User: The target is a DinB family protein from Cyclobacteriaceae, possibly a single domain of it, and the binder is an 89-residue minibinder.

Target sequence: MKIKLFDLLEYNQHANQLTIDLLVENALISPPKANELFSHIINAHHVWNARIHGKRNFFSIWQKHSPEVFEEMNDENYLVSKKILETIELDRIITYKNTSGEQFENSLSDILFHIINHSTYHRGQIMLKMREVNIEVPYTDYIIYKRKNAKT

Starting binder: MEEIEKKVLAKLKKMSKDEVEDAFHDLKFAVIKKMDEGIENIPEEEKKSITARLRAFYKYFGLDLKEIDEKTAAFIEKVKKIKKGLKKQ

The two are predicted to dock like this:
Amino acid sequence: MKIKLFDLLEYNQHANQLTIDLLVENALISPPKANELFSHIINAHHVWNARIHGKRNFFSIWQKHSPEVFEEMNDENYLVSKKILETIELDRIITYKNTSGEQFENSLSDILFHIINHSTYHRGQIMLKMREVNIEVPYTDYIIYKRKNAKT
Amino acid sequence: MEEIEKKVLAKLKKMSKDEVEDAFHDLKFAVIKKMDEGIENIPEEEKKSITARLRAFYKYFGLDLKEIDEKTAAFIEKVKKIKKGLKKQ
């Protein structure tokens, strides 16, 4: 389980970086929604990391970021999640509250998987938005990432 | 700015490793918040202070001077390159 989640965190950081490169390279013509969706990806990741540690978050889930901070947020989110996976047992129950103040509990393994799954979902929306304005998009499929790593 | 770096490093050495790592992430996110407001809007004296604080953390973590220079320069230069690339249309 831990080995797969390390691999998935690494994949997620890489796929996000490909998406950042796309957004930065096309910043003048990218739909605003594409930047909003990527801001949501990195905000949600940050908020989940903060919930695991019981800390207040620096950014709200729907806060807009300029593209110039995307790479640093993506890298920092990855490093914090990697440290969490290295130091906390996967079956630990994390207690947190939603924006309505309702309390929930989830295992660390489910939260880490959710971070990756949530990012993948919204990256798909970003790629669709970019294609709608005739921008060529990278392949961010997990299996394609694994093919490149197998060759090295 | 070396004076700020030395004072911060001395303070870090009095803290636990977990406390230092936590403070480092908080600094990084605080800097990200300021960059969202526009790096051109950050006073030069504040940029120097941020750099000195980052260098203190990297020294605490055991990075050599070459690595420290590379990491502190890369952070700021990546932001500048993005804005410069946008203007080169």

What is the site like?

Advisor: All structures and outcomes here are computed, not measured. The site has an aromatic and hydrophobic patch, including target F58, F59, V69 and M73, beside the acidic E68, E72 and E76. Binder helix 2 lies across the patch, while helix 4 runs past target E68 toward A27 and L28. Each round changes the incumbent, the best binder so far.

User: The first round makes D26V, K28Y and D36H in helix 2. D26 rests on target F58, K28 forms salt bridges with target E72 and E76, and D36 hydrogen-bonds to target H65 and the S66 backbone. Is predicted binding increased, decreased or unchanged?

Advisor: Greatly decreased, and no reliable pose emerges. Three charged residues disappear together, which may undo the polar contacts positioning the helix, but their effects cannot be separated.

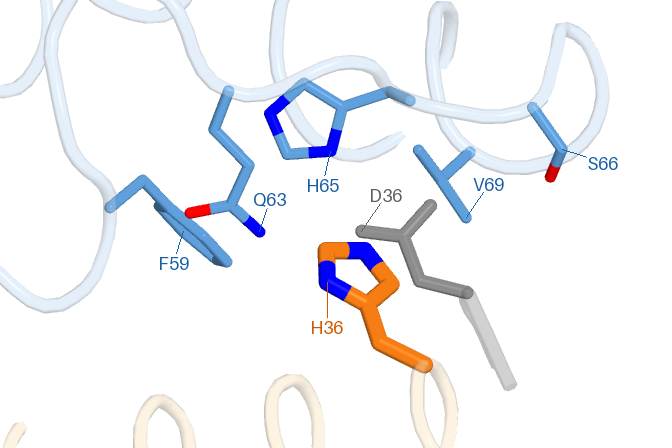
D36H is overlaid on the earlier pose near target H65 and S66, with the old side chain gray, the new one orange and target residues blue. Dashes in these pictures mark polar contacts in a single prediction; only those that persist from model to model count as bonds in the text.

User: Next come H25E, M35A and D36K. H25 hydrogen-bonds to target E76, M35 grazes target S66, E68 and V69, and D36 bonds to target H65. How does the binder compare with the incumbent?

Advisor: It is predicted to bind far worse, with no dependable placement. Glutamate could repel target E76, and lysine may be too long for the space beside target H65.

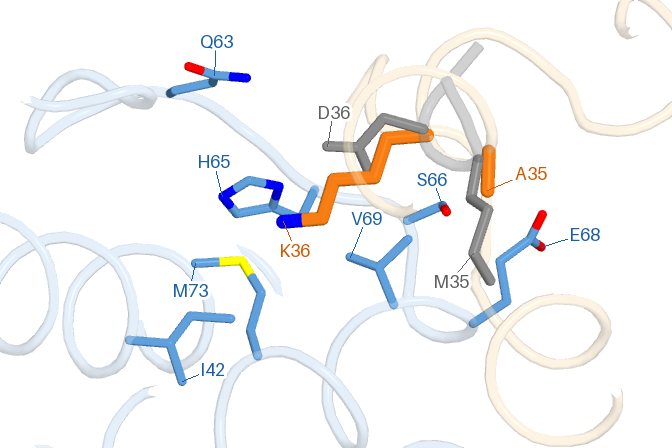
D36K and M35A are overlaid on the earlier pose near target H65, E68 and V69.

User: H25I replaces the histidine touching target E76 and V80, and Q89W replaces the terminal glutamine lying on target L28. Does this hurt or help?

Advisor: It hurts predicted binding. I25 still touches target V80, and W89 lies against target V24 and A27. Isoleucine cannot hydrogen-bond to target E76, which may contribute, and binder K28 also loses its bridge to target E72.

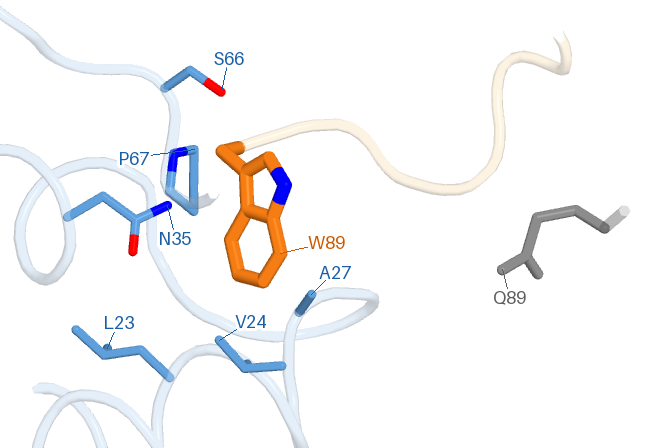
Q89W appears near target V24 and A27, with the old binder laid onto the new pose.

User: I would like to know how H25Y, D26M and D36Y compare with the incumbent in affinity. The old residues contact target E76, F58 and H65, respectively.

Advisor: The variant is predicted to fall far short and has no trustworthy pose. Every larger replacement for D36 has accompanied such a result, suggesting limited room there, though none is tested alone.

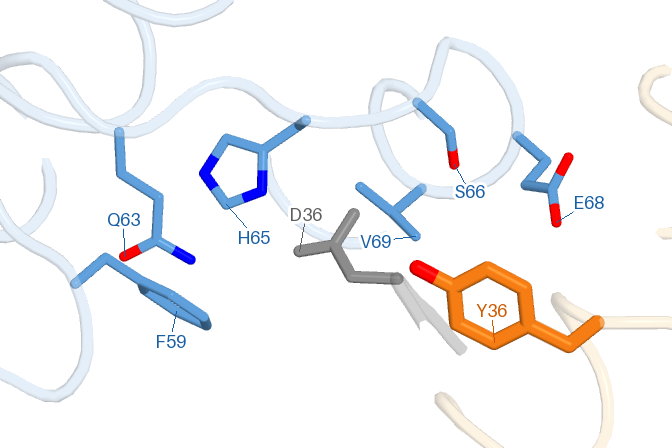
D36Y is overlaid on the earlier pose near target H65, S66 and V69.

User: K33 lies on target F58 and F59, D36 bonds to target H65 and S66, and F75 touches target E72. With K33P, D36S and F75K, would the binder hold more firmly?

Advisor: No, less firmly in the prediction, and the pose moves. P33 keeps target F59, S36 keeps the target S66 backbone bond, and K75 has no lasting contact. Proline lacks a backbone NH and may distort helix 2.

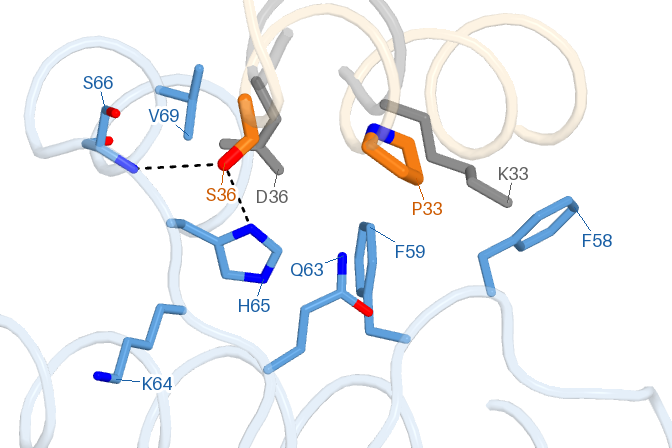
D36S and K33P are shown with target F58, F59, H65 and S66.

User: Now take F24Y, K33R and D36S. F24 has no regular partner, K33 lies on target F58 and F59, and D36 bonds to target H65 and S66. How would you classify the effect on binding?

Advisor: Predicted binding is increased, and all three changes enter the incumbent. Y24 brushes target E76, R33 rests on target F59, and S36 hydrogen-bonds to target H65. Binder F29 also gains target V80, and binder Q89 bonds to the target backbone at A27 and L28. Serine plausibly suits a tight polar spot, but the credit belongs to the set.

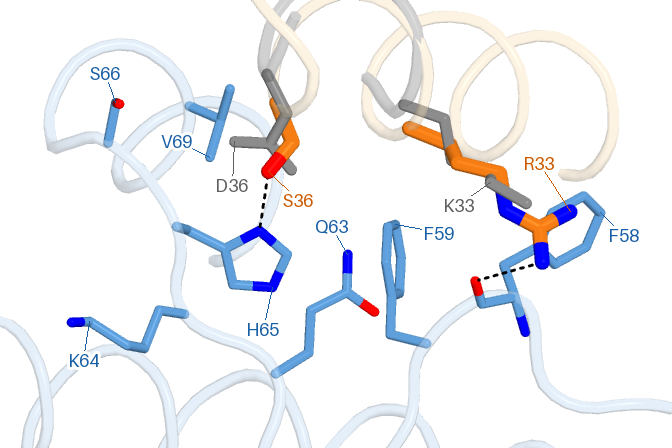
D36S and K33R are shown with target F59 and H65.

User: H25 bonds to target E76, while F29 nestles among target H46, F58, F59, E76 and V80. Following H25R and F29Y, how does the binder compare?

Advisor: It is predicted to bind far worse. R25 forms a salt bridge with target E76, and Y29 keeps its aromatic neighbours but loses target V80. The pose shifts, and bridges to target K55 and E71 break. Two larger side chains a turn apart may be hard to accommodate together in this design.

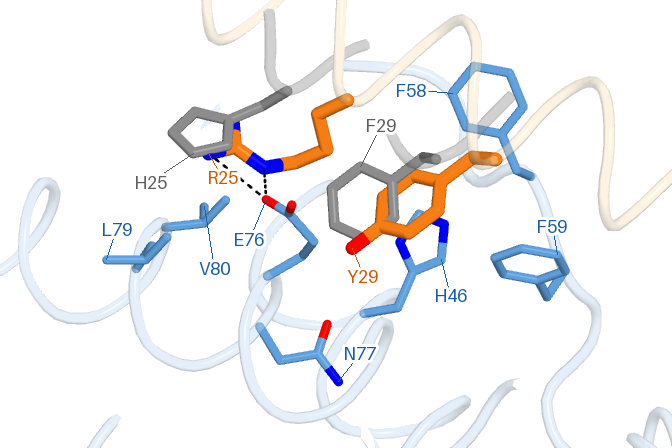
F29Y and H25R are shown with target H46, F58, E76 and V80.

User: Near the binder's end, I82 contacts target V24, P67 and E68, G85 skims target L28, and Q89 bonds to the target backbone. Say whether I82W, G85L and Q89V hurt or help.

Advisor: They hurt predicted binding. W82 retains only target E68, while L85 and V89 make glancing contacts. The added bulk apparently buys no packing, and valine's side chain cannot replace glutamine's hydrogen bonds.

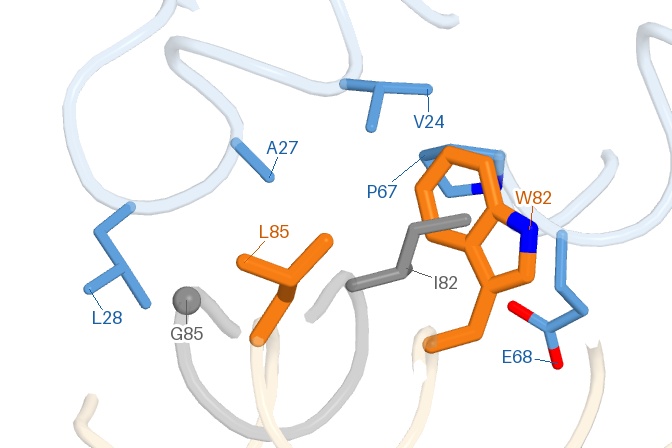
I82W and G85L are shown with target V24, L28, P67 and E68.

User: D22 only grazes target K55, and R33 rests on target F59. How does a variant with D22Q and R33F compare in affinity?

Advisor: Its predicted affinity falls far short of the incumbent's. Q22 hydrogen-bonds to target K55, and F33 touches target F59 and Q63. Elsewhere, binder K28 loses target E72 and binder M35 loses target V69. These mixed gains and losses do not explain so large a drop.

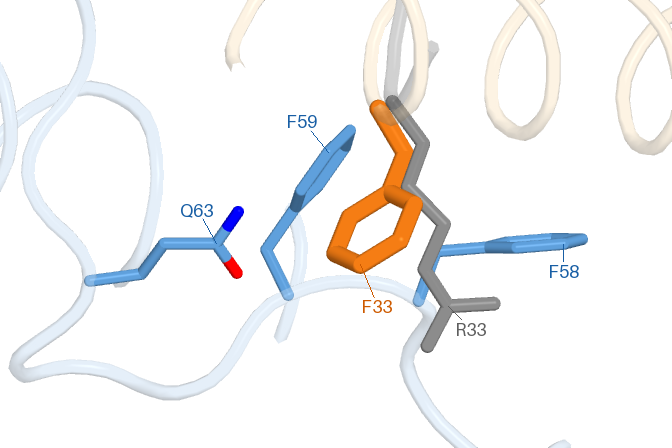
R33F is shown with target F58, F59 and Q63.

User: H25 bonds to target E76 and touches target L79 and V80, while F75 and G85 skim target E68 and L28, respectively. Would H25N, F75N and G85A give a firmer hold?

Advisor: No, the predicted hold is much weaker. All three new residues make only faint contact, and salt bridges to target K55 and K83 disappear. Asparagine may be too short to do histidine's job at position 25.

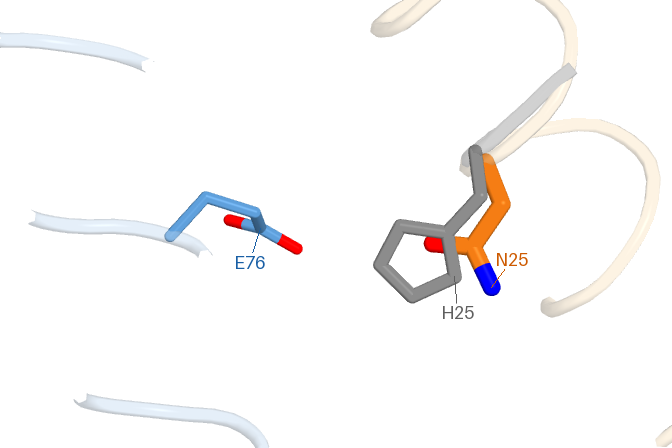
H25N appears near target E76, with the old binder laid onto the new pose.

User: Classify the effect of D22F, F29Y and V79N. D22 grazes target K55, F29 occupies the aromatic patch, and V79 leans on target E68.

Advisor: Predicted binding is essentially unchanged, so the incumbent stays. F22 touches target H53, N79 keeps target E68, and Y29 preserves its packing while hydrogen-bonding to target N77. Tyrosine thus seems tolerable at position 29, although the extra bond brings no evident gain in this combination.

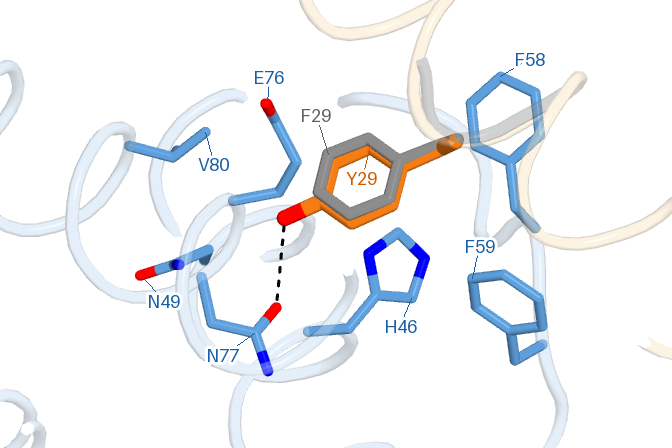
F29Y is shown with target H46, F58, F59 and N77.

User: H25 bonds to target E76, R33 rests on target F59, and I82 contacts target V24, P67 and E68. How does the binder compare after H25Y, R33W and I82Y?

Advisor: It is predicted to bind worse. Y25 turns toward target K55, R56 and F58, W33 spreads over target F58, F59 and Q63, and Y82 reaches target A27. The new packing may not repay losing position 25's bond to target E76 and the bridges to target K55 and K83.

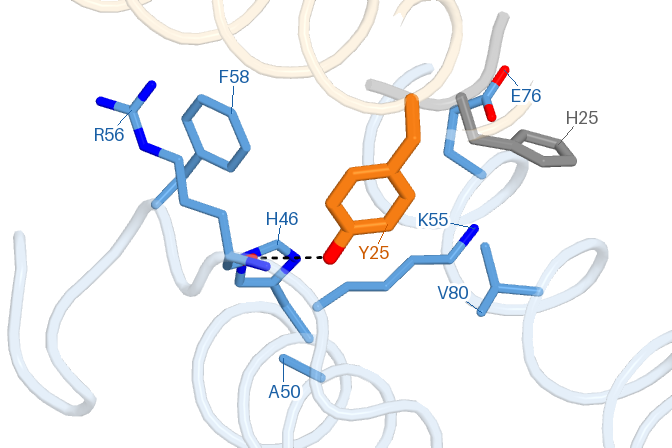
H25Y is shown with target K55, R56, F58 and E76.

User: K28 forms salt bridges with target E72 and E76, while K34 and K66 have no stable target contact. Do K28A, K34A and K66S hurt or help?

Advisor: They help predicted binding, and all three are carried forward. A28 sits against target E76 in a shifted pose, where binder Y24 hydrogen-bonds to that same glutamate and binder D26 trades target K55 for R56. A small residue at 28 may let the helix settle more favorably, though the other changes could contribute. The K28 salt bridges appear dispensable.

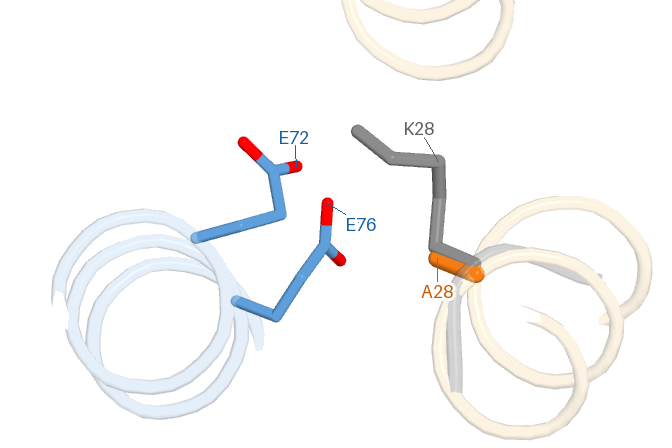
K28A is shown with target E72 and E76.

User: How does a variant with H25R and F75N compare with this incumbent in affinity? H25 contacts target E76, L79 and V80, and F75 now has no steady partner.

Advisor: It outperforms the incumbent in the prediction and replaces it. R25 forms a salt bridge with target E76 and touches target V80, while N75 has no lasting contact. Binder Y24 switches its hydrogen bond to target E72, and binder M35 meets target E68 and V69. Arginine plausibly suits this acidic surface. Its earlier appearance came with binder K28 and Y29, so its value may depend on its neighbours.

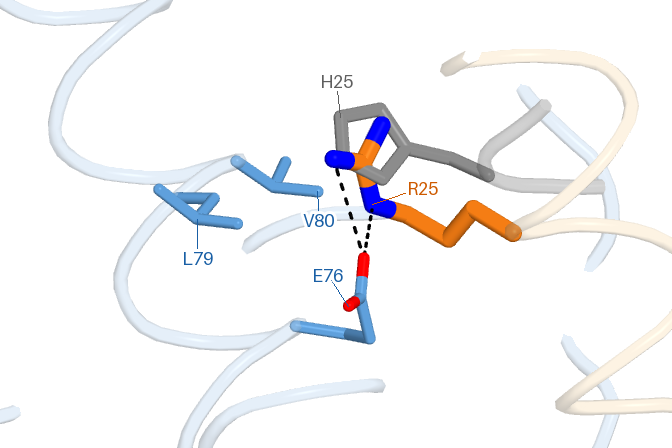
H25R is shown with target E76, L79 and V80.

User: I32 sits among target F59, V69, E72 and M73. Binder K80 grazes target E68, and binder K83 bridges to target E72, D75 and E76. Would I32N, K80N and K83H tighten the hold?

Advisor: No, the predicted hold is far weaker, without a credible pose. Likely costs are a polar amide in the hydrophobic patch and a mostly neutral histidine facing the acidic cluster, but either could dominate.

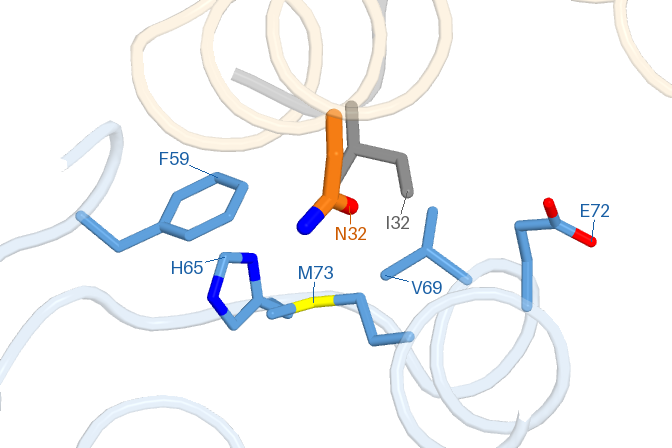
I32N is overlaid on the earlier pose near target F59, V69 and M73.

User: Y24 hydrogen-bonds to target E72, and I32 fills that hydrophobic patch. With Y24N and I32G, is binding increased, decreased or unchanged?

Advisor: Predicted binding is greatly decreased, and the binder cannot be placed reliably. Glycine removes the packing side chain and tends to destabilize helices. Both rounds replacing I32 suggest it is an anchor, although neither isolates it.

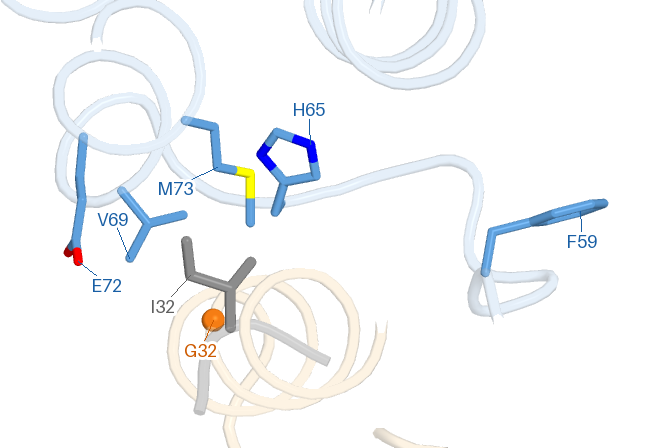
I32G is shown with target F59, V69 and M73.

User: T72 lies in a loop without steady target contact, and I76 touches target E72. Following T72S and I76L, how does the binder compare?

Advisor: It is predicted to bind comparably, so the incumbent stays. S72 has no partner either, and L76 touches target V69 as well as E72. These conservative changes probably preserve much the same fit.

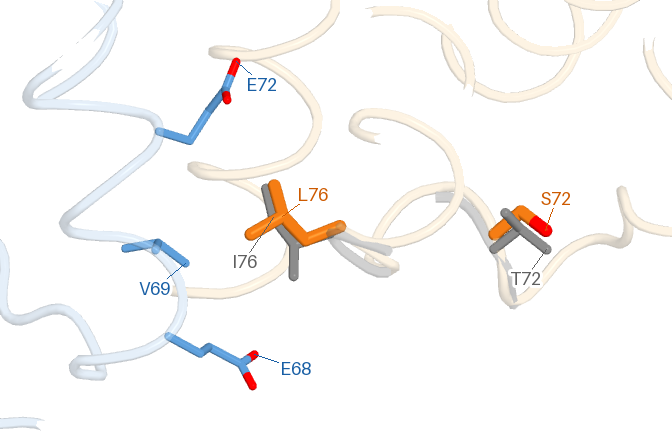
I76L and T72S are shown with target E68, V69 and E72.

User: Which design is best overall?

Advisor: The one carrying F24Y, H25R, K28A, K33R, K34A, D36S, K66S and F75N. It is predicted to bind far better than the start, with a confidently modelled interface.

Final binder: MEEIEKKVLAKLKKMSKDEVEDAYRDLAFAVIRAMSEGIENIPEEEKKSITARLRAFYKYFGLDLSEIDEKTAANIEKVKKIKKGLKKQ

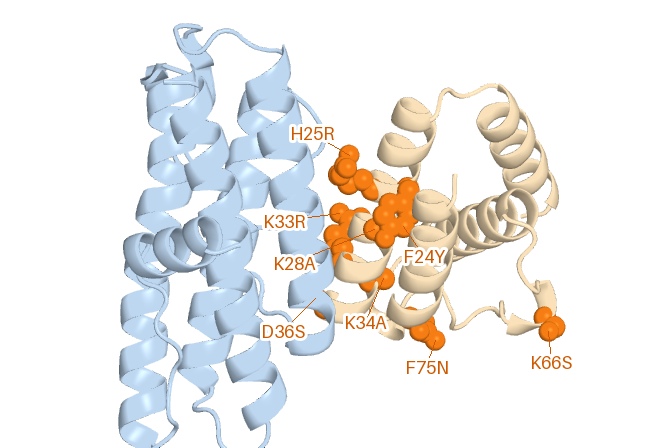
The final complex shows the target in pale blue and the binder in pale orange, with side chains that differ from the start as orange spheres.

User: What does this target want from a binder?

Advisor: The predictions favor a hydrophobic centre on helix 2: an aromatic ring at 29 against target H46, F58 and F59, isoleucine at 32 against target F59, V69 and M73, and methionine at 35 beside target V69.

Around it, they favor partners for the acidic surface, with binder R25 on target E76, binder Y24 bonding to target E72, and binder K83 facing target E72, D75 and E76. They also favor alanine at 28, arginine at 33 over target F59, and a small hydrogen-bonding residue at 36 beside target H65.

They disfavor glycine or a polar residue at 32, large side chains at 36, proline within helix 2, substitutions at 25 that give up the bond to target E76, and bulky aromatics at 33 or 82. Because every round combines changes, each preference is an inference that may depend on the surrounding design.